The target is a phage baseplate plug family protein from Enterobacterales.

Target sequence: MTSSVSRLPLTTENQEFDSSISGVTYKFRLLWRGEFWTLDMMDSSGDAIINGIPLVTGVDLLGQYAHLSLGFSLYVINSTGDDDPTDTTLGVTSNLYIVTE

Starting nanobody (numbered sequentially along the chain): EVQLAESGGGLVEPGGSLRLSCAASGRGFYVVVMGWGRQAPGKQRELVATIDITGRDNYVDSVKGRFTISRDNAKNTVYLQMNSLKPEDTAVYYCNAKTLYLGSPRSESWGQGTQVTVSS

Predicted structure:
Amino acid sequence: MTSSVSRLPLTTENQEFDSSISGVTYKFRLLWRGEFWTLDMMDSSGDAIINGIPLVTGVDLLGQYAHLSLGFSLYVINSTGDDDPTDTTLGVTSNLYIVTE
Amino acid sequence: EVQLAESGGGLVEPGGSLRLSCAASGRGFYVVVMGWGRQAPGKQRELVATIDITGRDNYVDSVKGRFTISRDNAKNTVYLQMNSLKPEDTAVYYCNAKTLYLGSPRSESWGQGTQVTVSS
Repeated sequence: MTSSVSRLPLTTENQEFDSSISGVTYKFRLLWRGEFWTLDMMDSSGDAIINGIPLVTGVDLLGQYAHLSLGFSLYVINSTGDDDPTDTTLGVTSNLYIVTE
Repeated sequence: EVQLAESGGGLVEPGGSLRLSCAASGRGFYVVVMGWGRQAPGKQRELVATIDITGRDNYVDSVKGRFTISRDNAKNTVYLQMNSLKPEDTAVYYCNAKTLYLGSPRSESWGQGTQVTVSS
């Protein structure tokens, strides 16, 4: 069974960018909330799909949204430990990975 | 479940080099991050180098410039090239893998360890 894993190229600043996943373009917005990060996911027109997903390490961030049939999963992996991403570690040691079927 | 098979440890003089290898095997998972930790006698184990599936690496300051981590995704194998070895690098070196199974939390595995001894 072949699948793919890719990394969203994040930085330690609030950011918004487009990404194509399996040929579908999404807009992502990462916001630092003072103690944790949130992820917003929008369609190519900028209409919200899911807002306010907290970035927590080691679980499928989209697990509660299986009903949307998006066709991919999102995971935060901390290469050096189990801590959730901070405003100094996001895109450095804590990275966001897309897993497609 | 992922299985990790390490090799390459040994005894070397200060200034010498060693190359460690570790192969990850098993089915139904993605090996997202591989790395090497080390544990010297009386100390806690510390990760010293990591590399993710996209090739992004990270090192602790004490080994930067001397150690190089690399991986071969086709073989699910990670390598640690250790140059300019010092007596303080003496430790058991453990392979580490962070793996994903779809629909499940991230898993982590450690190998059995390989001894590296740097002494004159």

Every structure and effect described here is predicted, and none comes from a binding measurement.

## Trial 1: R56L

Should the binder carry R56L in CDR2, its predicted affinity rises sharply. The arginine hydrogen-bonds to the backbone of target G91, but also puts a positive charge next to target R7. Leucine gives up that bond and packs against R7 instead. Binder T50 and N58 also gain hydrogen bonds, to target S79 and the V92 backbone respectively. The likely benefit is that charge repulsion gives way to nonpolar contact. R56L is kept, and this design becomes the baseline.

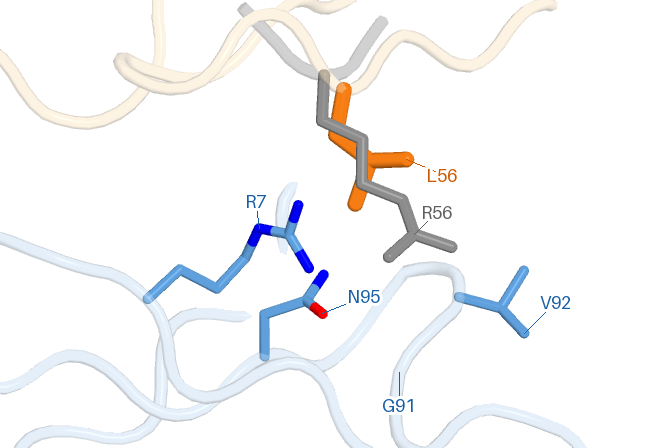
R56L beside target R7, G91, V92 and N95, with the old side chain in gray, the new one in orange and target residues in blue. The close-ups each come from a single predicted structure, whose polar contacts are dashed; the text goes by what most predictions agree on, which may be fewer bonds.

## Trial 2: S104F

Relative to the baseline, S104F in CDR3 is predicted to bind about the same. Serine and phenylalanine both hydrogen-bond to target Y75 through the binder's backbone, and the ring finds no new partner. A main-chain contact can survive a big change in side-chain size, which probably explains the tolerance. The baseline keeps S104.

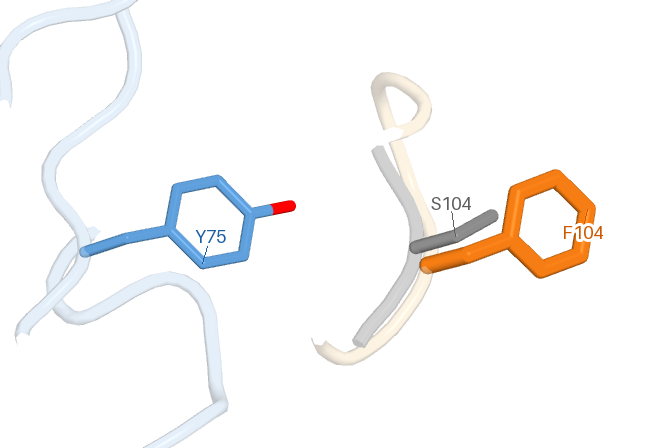
S104F with target Y75.

## Trial 3: V33H

The variant with V33H in CDR1 is modelled as much weaker than the baseline. Valine packs against target S79. Histidine reaches further, adding contacts with target I77 and Y97, including a hydrogen bond to the latter. However, binder T50 loses its hydrogen bond to target S79, and binder K98 comes off target I77. The larger, polar ring seems to gain its contacts at its neighbors' expense, and V33 stays.

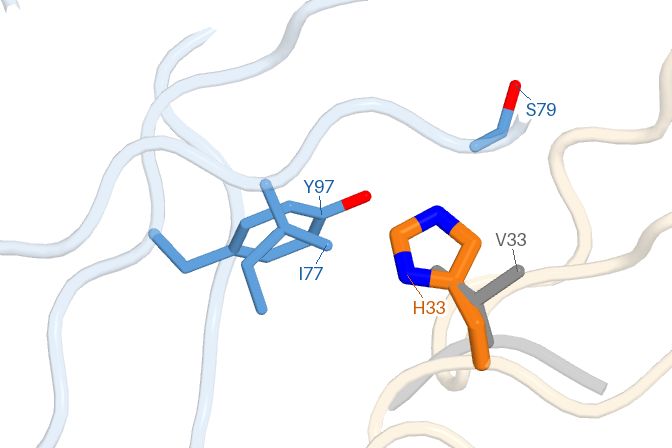
V33H with target I77, S79 and Y97.

## Trial 4: Y30H

With Y30H in CDR1, the computed affinity holds about steady. Histidine preserves the tyrosine's hydrogen bond to target S3 and its packing on S3, S4 and V5, while dropping the bonds to the S3 and S4 backbone. A smaller polar ring apparently covers this end of the target chain well enough. The baseline is unchanged.

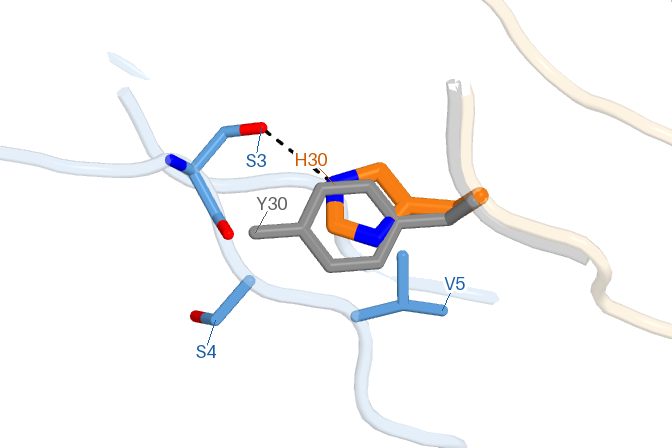
Y30H against target S3, S4 and V5.

## Trial 5: L102W

Compared with the baseline, L102W in CDR3 is expected to bind about equally well. Leucine rests on target V99 and E101, whereas tryptophan touches only E101. The extra ring area does not turn into extra contact, so bulk alone seems to offer nothing here. The mutation is not carried forward.

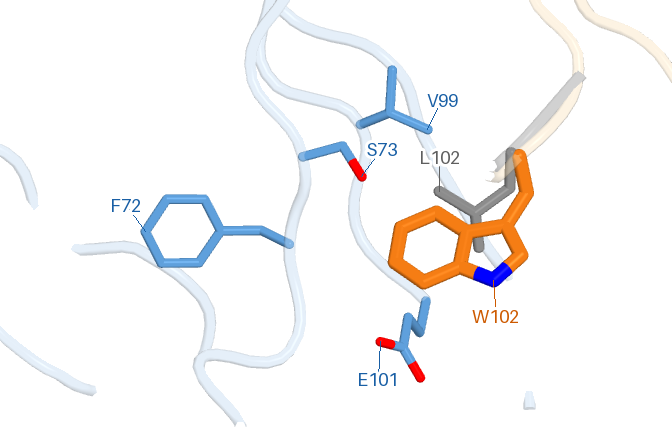
L102W near target F72, S73, V99 and E101.

## Trial 6: S104D

The S104D variant comes out looser than the baseline in the prediction. The backbone bond from position 104 to target Y75 disappears, and aspartate makes no stable contact in its place. Binder T50 and K98 also lose their hydrogen bonds to target S79, and binder R106 its backbone bond to target G58. Since phenylalanine is tolerated here, size is an unlikely cause. The negative charge may instead unsettle how CDR3 lies on the target. Serine stays.

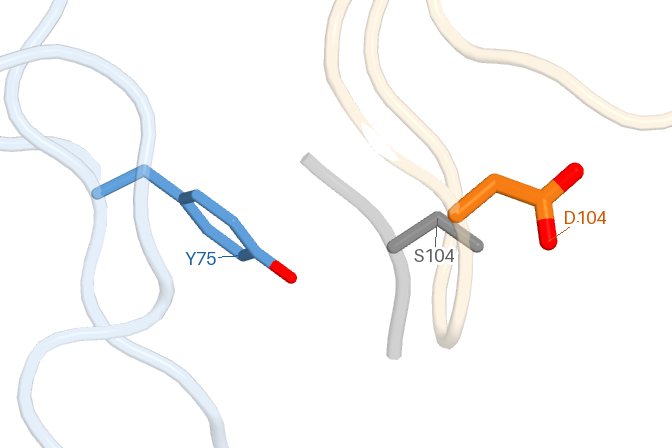
S104D with target Y75.

## Trial 7: T54D

Should the binder carry T54D in CDR2, its modelled affinity stays about where it is. Threonine hydrogen-bonds to target R7, and aspartate packs on R7 and bonds to its backbone. An acid beside an arginine might suggest a salt bridge, but none forms. One polar contact seems simply to replace another, and the baseline keeps T54.

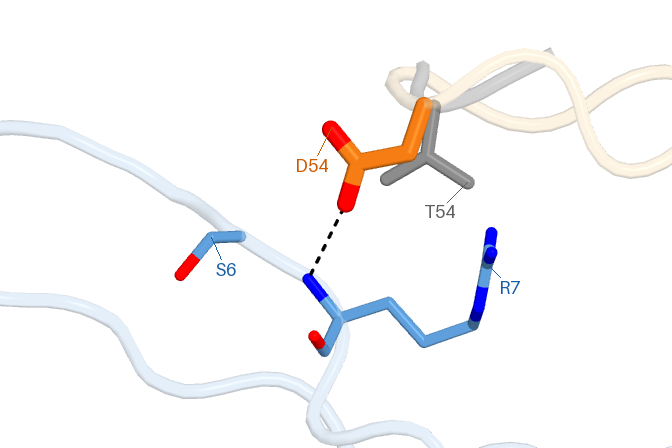
T54D beside target S6 and R7.

## Trial 8: V32L

Relative to the baseline, V32L in CDR1 is predicted to bind worse. Valine sits on target I77 and Y97, and leucine extends that contact to V5. In CDR3, though, binder K98 and L100 both leave target I77, and binder L102 leaves E101, with only a new contact between binder P105 and target V59 in return. The longer side chain probably crowds a surface that CDR1 shares with CDR3. V32 is retained.

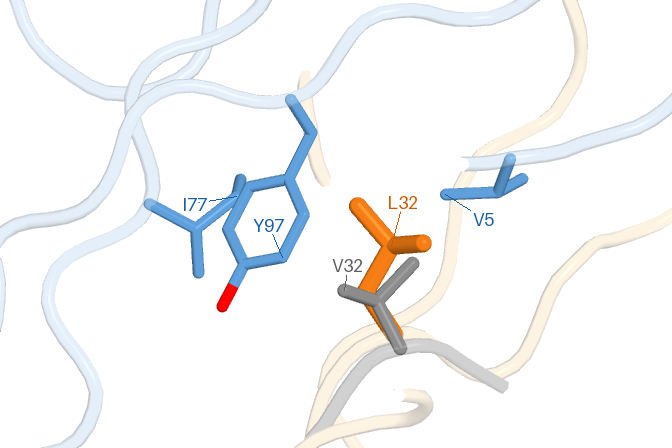
V32L with target V5, I77 and Y97.

## Trial 9: Y30H and L102F

The variant combining Y30H and L102F is modelled as tighter than the baseline. H30 again holds target S3, S4 and V5 without the tyrosine's bonds to their backbone. F102 keeps the leucine's contacts with target V99 and E101 and spreads onto G71, F72 and S73. Nearby, binder L100 gains packing on target V99, and binder G103 a backbone bond to S73. Packing is lost between binder V32 and target I77, and between binder K98 and target S79.

Y30H alone makes little difference, which points to L102F, although that mutation is not tested separately and the two may cooperate. A phenyl ring appears to fit across these strands in a way that tryptophan does not. Both mutations join R56L in the new baseline.

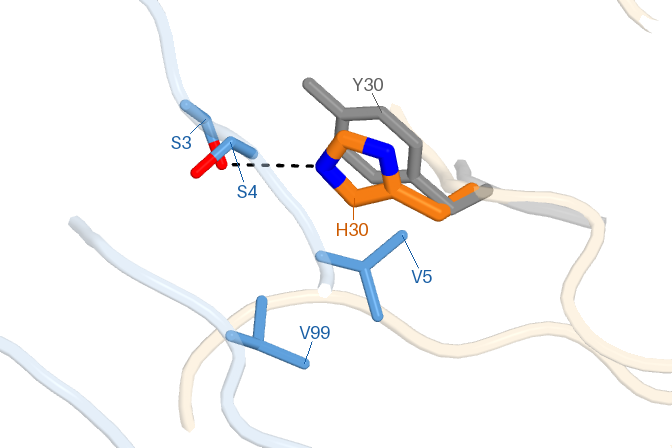
The Y30H mutation of this pair, with target S3, S4, V5 and V99.

## Trial 10: I53V and T54G

With I53V and T54G together in CDR2, predicted affinity barely moves. Valine packs on target V5 just as isoleucine does, while glycine loses the threonine's hydrogen bond and only grazes target R7. Taken with T54D, this suggests that the threonine's bond is dispensable, perhaps because binder D52 already pairs with R7. Neither mutation is kept.

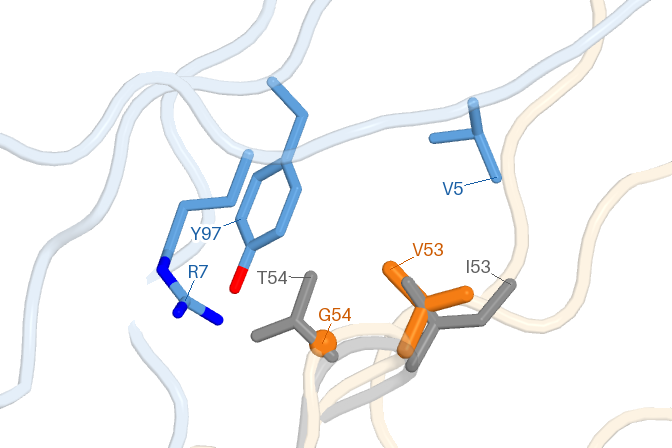
I53V and T54G near target V5, R7 and Y97.

## Trial 11: H30T and D52Y

Against the baseline, H30T in CDR1 plus D52Y in CDR2 is expected to bind far worse. The variant cannot be placed reliably on the target, so its contacts are unknown. In the baseline, H30 covers target S3, S4 and V5, while D52 forms a salt bridge with target R7 and both packs on and hydrogen-bonds to Y97. Losing the charge pair is a plausible cause, but this trial cannot separate the two mutations. Both are dropped.

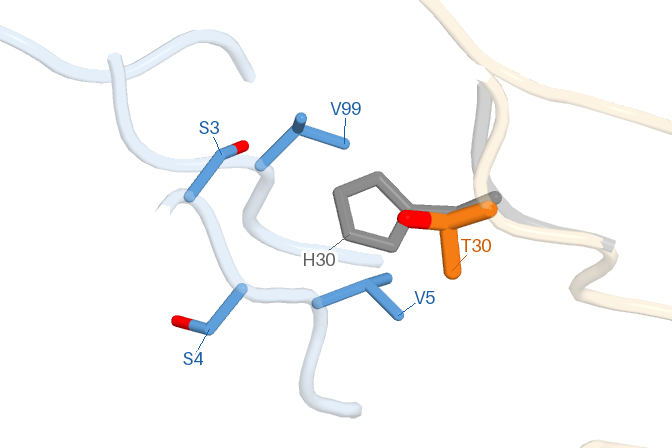
H30T, with the variant laid onto the baseline's pose, beside target S3, S4, V5 and V99.

## Trial 12: V32P and L56Y

The variant with V32P and L56Y is computed to be much looser than the baseline. Proline still touches target Y97, as valine does, but tyrosine at 56 packs on target V92 instead of R7. Binder V33 picks up target I77 as binder L100 loses it, and binder I53 gains target S6 and Y97. These shifts do not clearly explain so large a drop. Proline could strain CDR1, or tyrosine could fit poorly, and neither is tested alone. The baseline stands.

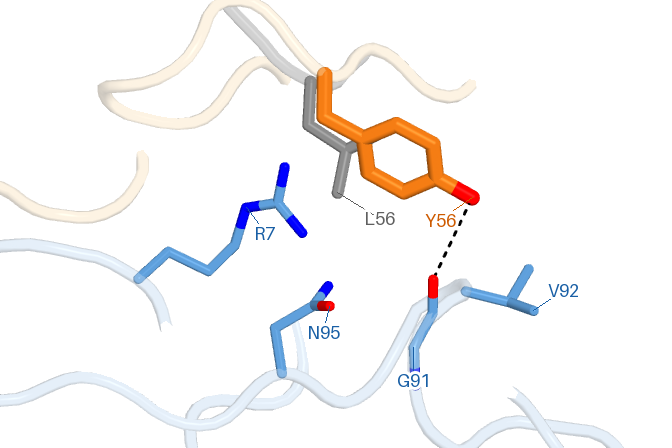
The L56Y mutation of this pair, with target R7, G91, V92 and N95.

## Trial 13: N58A and F102A

Should the binder carry N58A in CDR2 and F102A in CDR3, its predicted affinity falls. A58 cannot make the asparagine's hydrogen bond to the target V92 backbone and only brushes T93. A102 trades the ring's broad packing for glancing contact with target Y75, V99 and E101. The links from binder L100 to target V99 and from binder G103 to target S73 also go, though binder K98 regains S79. Either truncation could account for the loss, and neither is kept.

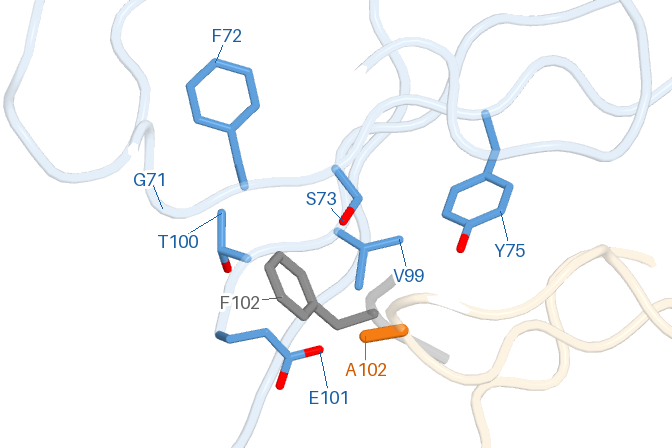
The F102A mutation of this pair, with target G71, F72, S73, Y75, V99, T100 and E101.

## Trial 14: L56F

Relative to the baseline, L56F is modelled to bind about the same. Phenylalanine keeps the leucine's packing on target R7 and adds V92. Elsewhere, binder V32 gains target V5 while binder V33 loses S79. That two different nonpolar side chains do equally well supports the idea that removing the positive charge is what matters most at 56. Leucine stays.

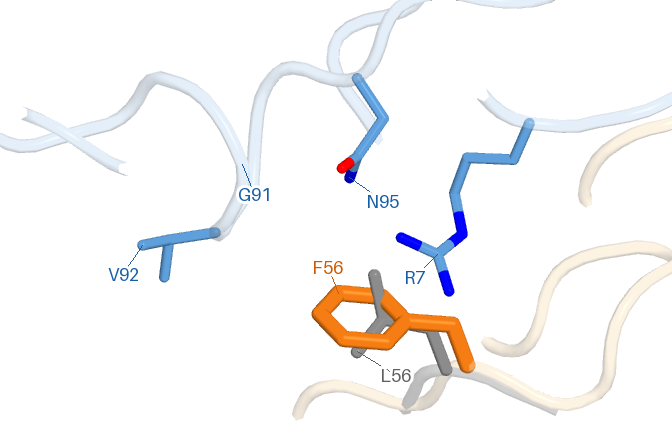
L56F near target R7, G91, V92 and N95.

## Trial 15: R106Y

The R106Y variant, changed in CDR3, is predicted to be looser than the baseline. Arginine packs on target G58 and I77 and forms a salt bridge with D82. Tyrosine preserves the backbone bond to G58 and packs on T57 and G58, but leaves I77 and offers D82 only a neutral hydrogen bond. Binder V32 gains target I77, and binder L100 loses V99. The missing charge pair is the likeliest cost, and R106 remains.

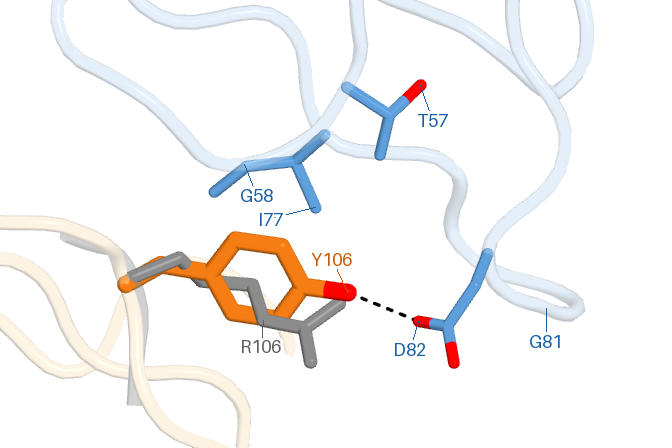
R106Y with target T57, G58, I77, G81 and D82.

## Trial 16: V32Y

With V32Y, the expected affinity drops steeply. Valine rests on target Y97, while tyrosine leaves it for V5, I77 and V99. Binder H30 loses its packing on target S4 and V5, and binder K98 shifts its packing from target I77 to S79. As with V32L, a larger residue touches more of the target but seems to push its neighbors out of place. The baseline keeps valine.

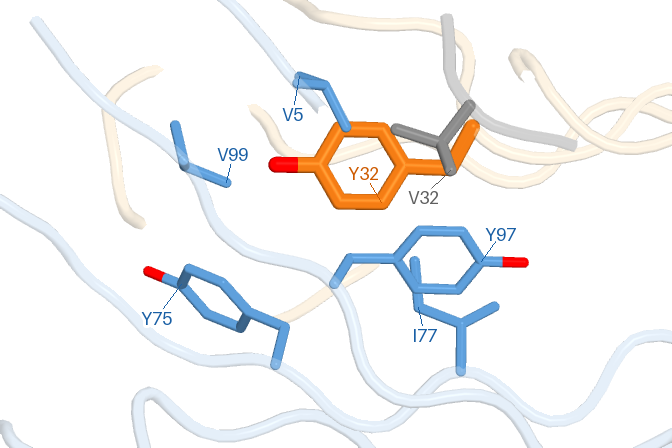
V32Y among target V5, Y75, I77, Y97 and V99.

## Trial 17: G103D

Compared with the baseline, G103D in CDR3 is predicted to bind less well. Glycine makes backbone hydrogen bonds to target S73 and Y75, whereas aspartate has no lasting contact. Binder Y101 also loses its backbone bond to Y75, and binder L100 and F102 come off target V99. New packing by binder V32, K98 and F102 evidently does not compensate. The loop may need glycine's flexibility, or may reject negative charge as suspected at 104. G103 stays.

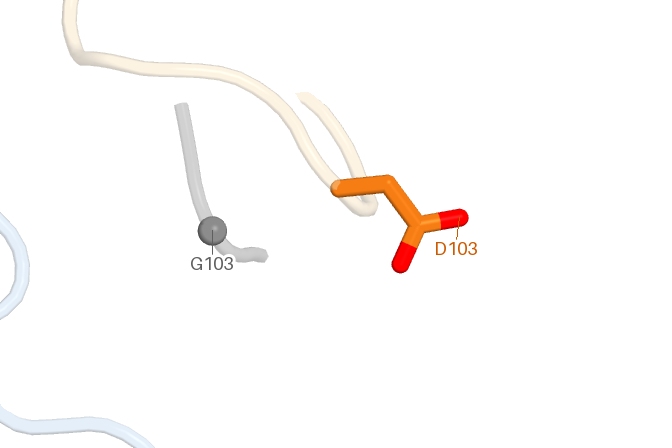
G103D, with the old binder laid onto the new pose and no target residue close enough to be drawn.

## Trial 18: D52S

The D52S variant is computed to be far weaker than the baseline, and no reliable bound pose emerges. Serine is too short and lacks the charge to reproduce the aspartate's salt bridge with target R7, and the contacts with target Y97 may go too. This single mutation marks D52 as a likely anchor, and suggests that D52Y could have been enough to cause the drop in trial 11. It is not kept.

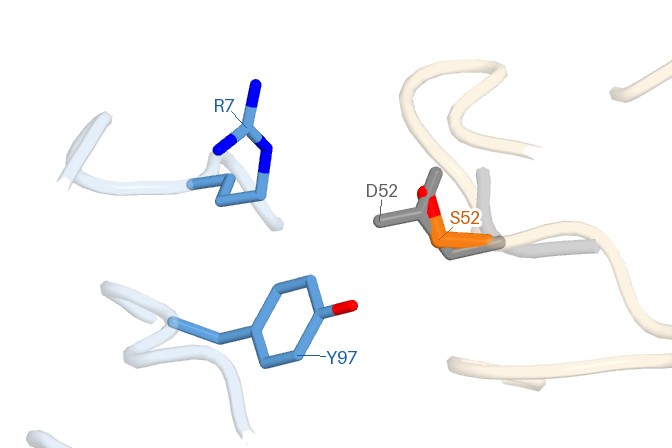
D52S beside target R7 and Y97.

## What this target wants from a binder

The best design overall is the one from trial 9, carrying Y30H, R56L and L102F. It has a confidently modelled interface and is predicted to bind far better than the starting nanobody.

Final sequence: EVQLAESGGGLVEPGGSLRLSCAASGRGFHVVVMGWGRQAPGKQRELVATIDITGLDNYVDSVKGRFTISRDNAKNTVYLQMNSLKPEDTAVYYCNAKTLYFGSPRSESWGQGTQVTVSS

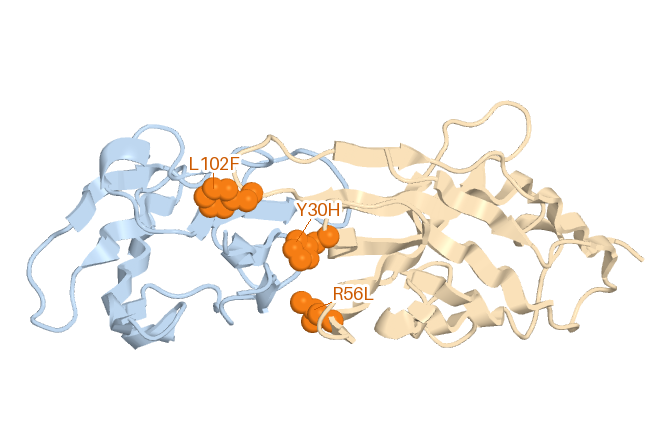
The whole final complex, with the target in pale blue, the binder in pale orange and the side chains that differ from the start as orange spheres.

Around target R7, the predictions favor aspartate at binder position 52 and a nonpolar residue, leucine or phenylalanine, at 56. Arginine at 56 is best avoided. Positions 53 and 54 look more forgiving, as does 30, where tyrosine and histidine both serve.

Over target I77, S79 and Y97, they favor compact valines at binder positions 32 and 33. Larger residues there add contacts of their own but disturb those of their neighbors, especially binder K98.

In CDR3, they favor phenylalanine at 102, lying across target G71, F72, S73, V99 and E101, and arginine at 106, paired with target D82. Glycine at 103 and a neutral residue at 104 preserve the backbone hydrogen bonds to target S73 and Y75, and aspartate at either position lowers predicted affinity.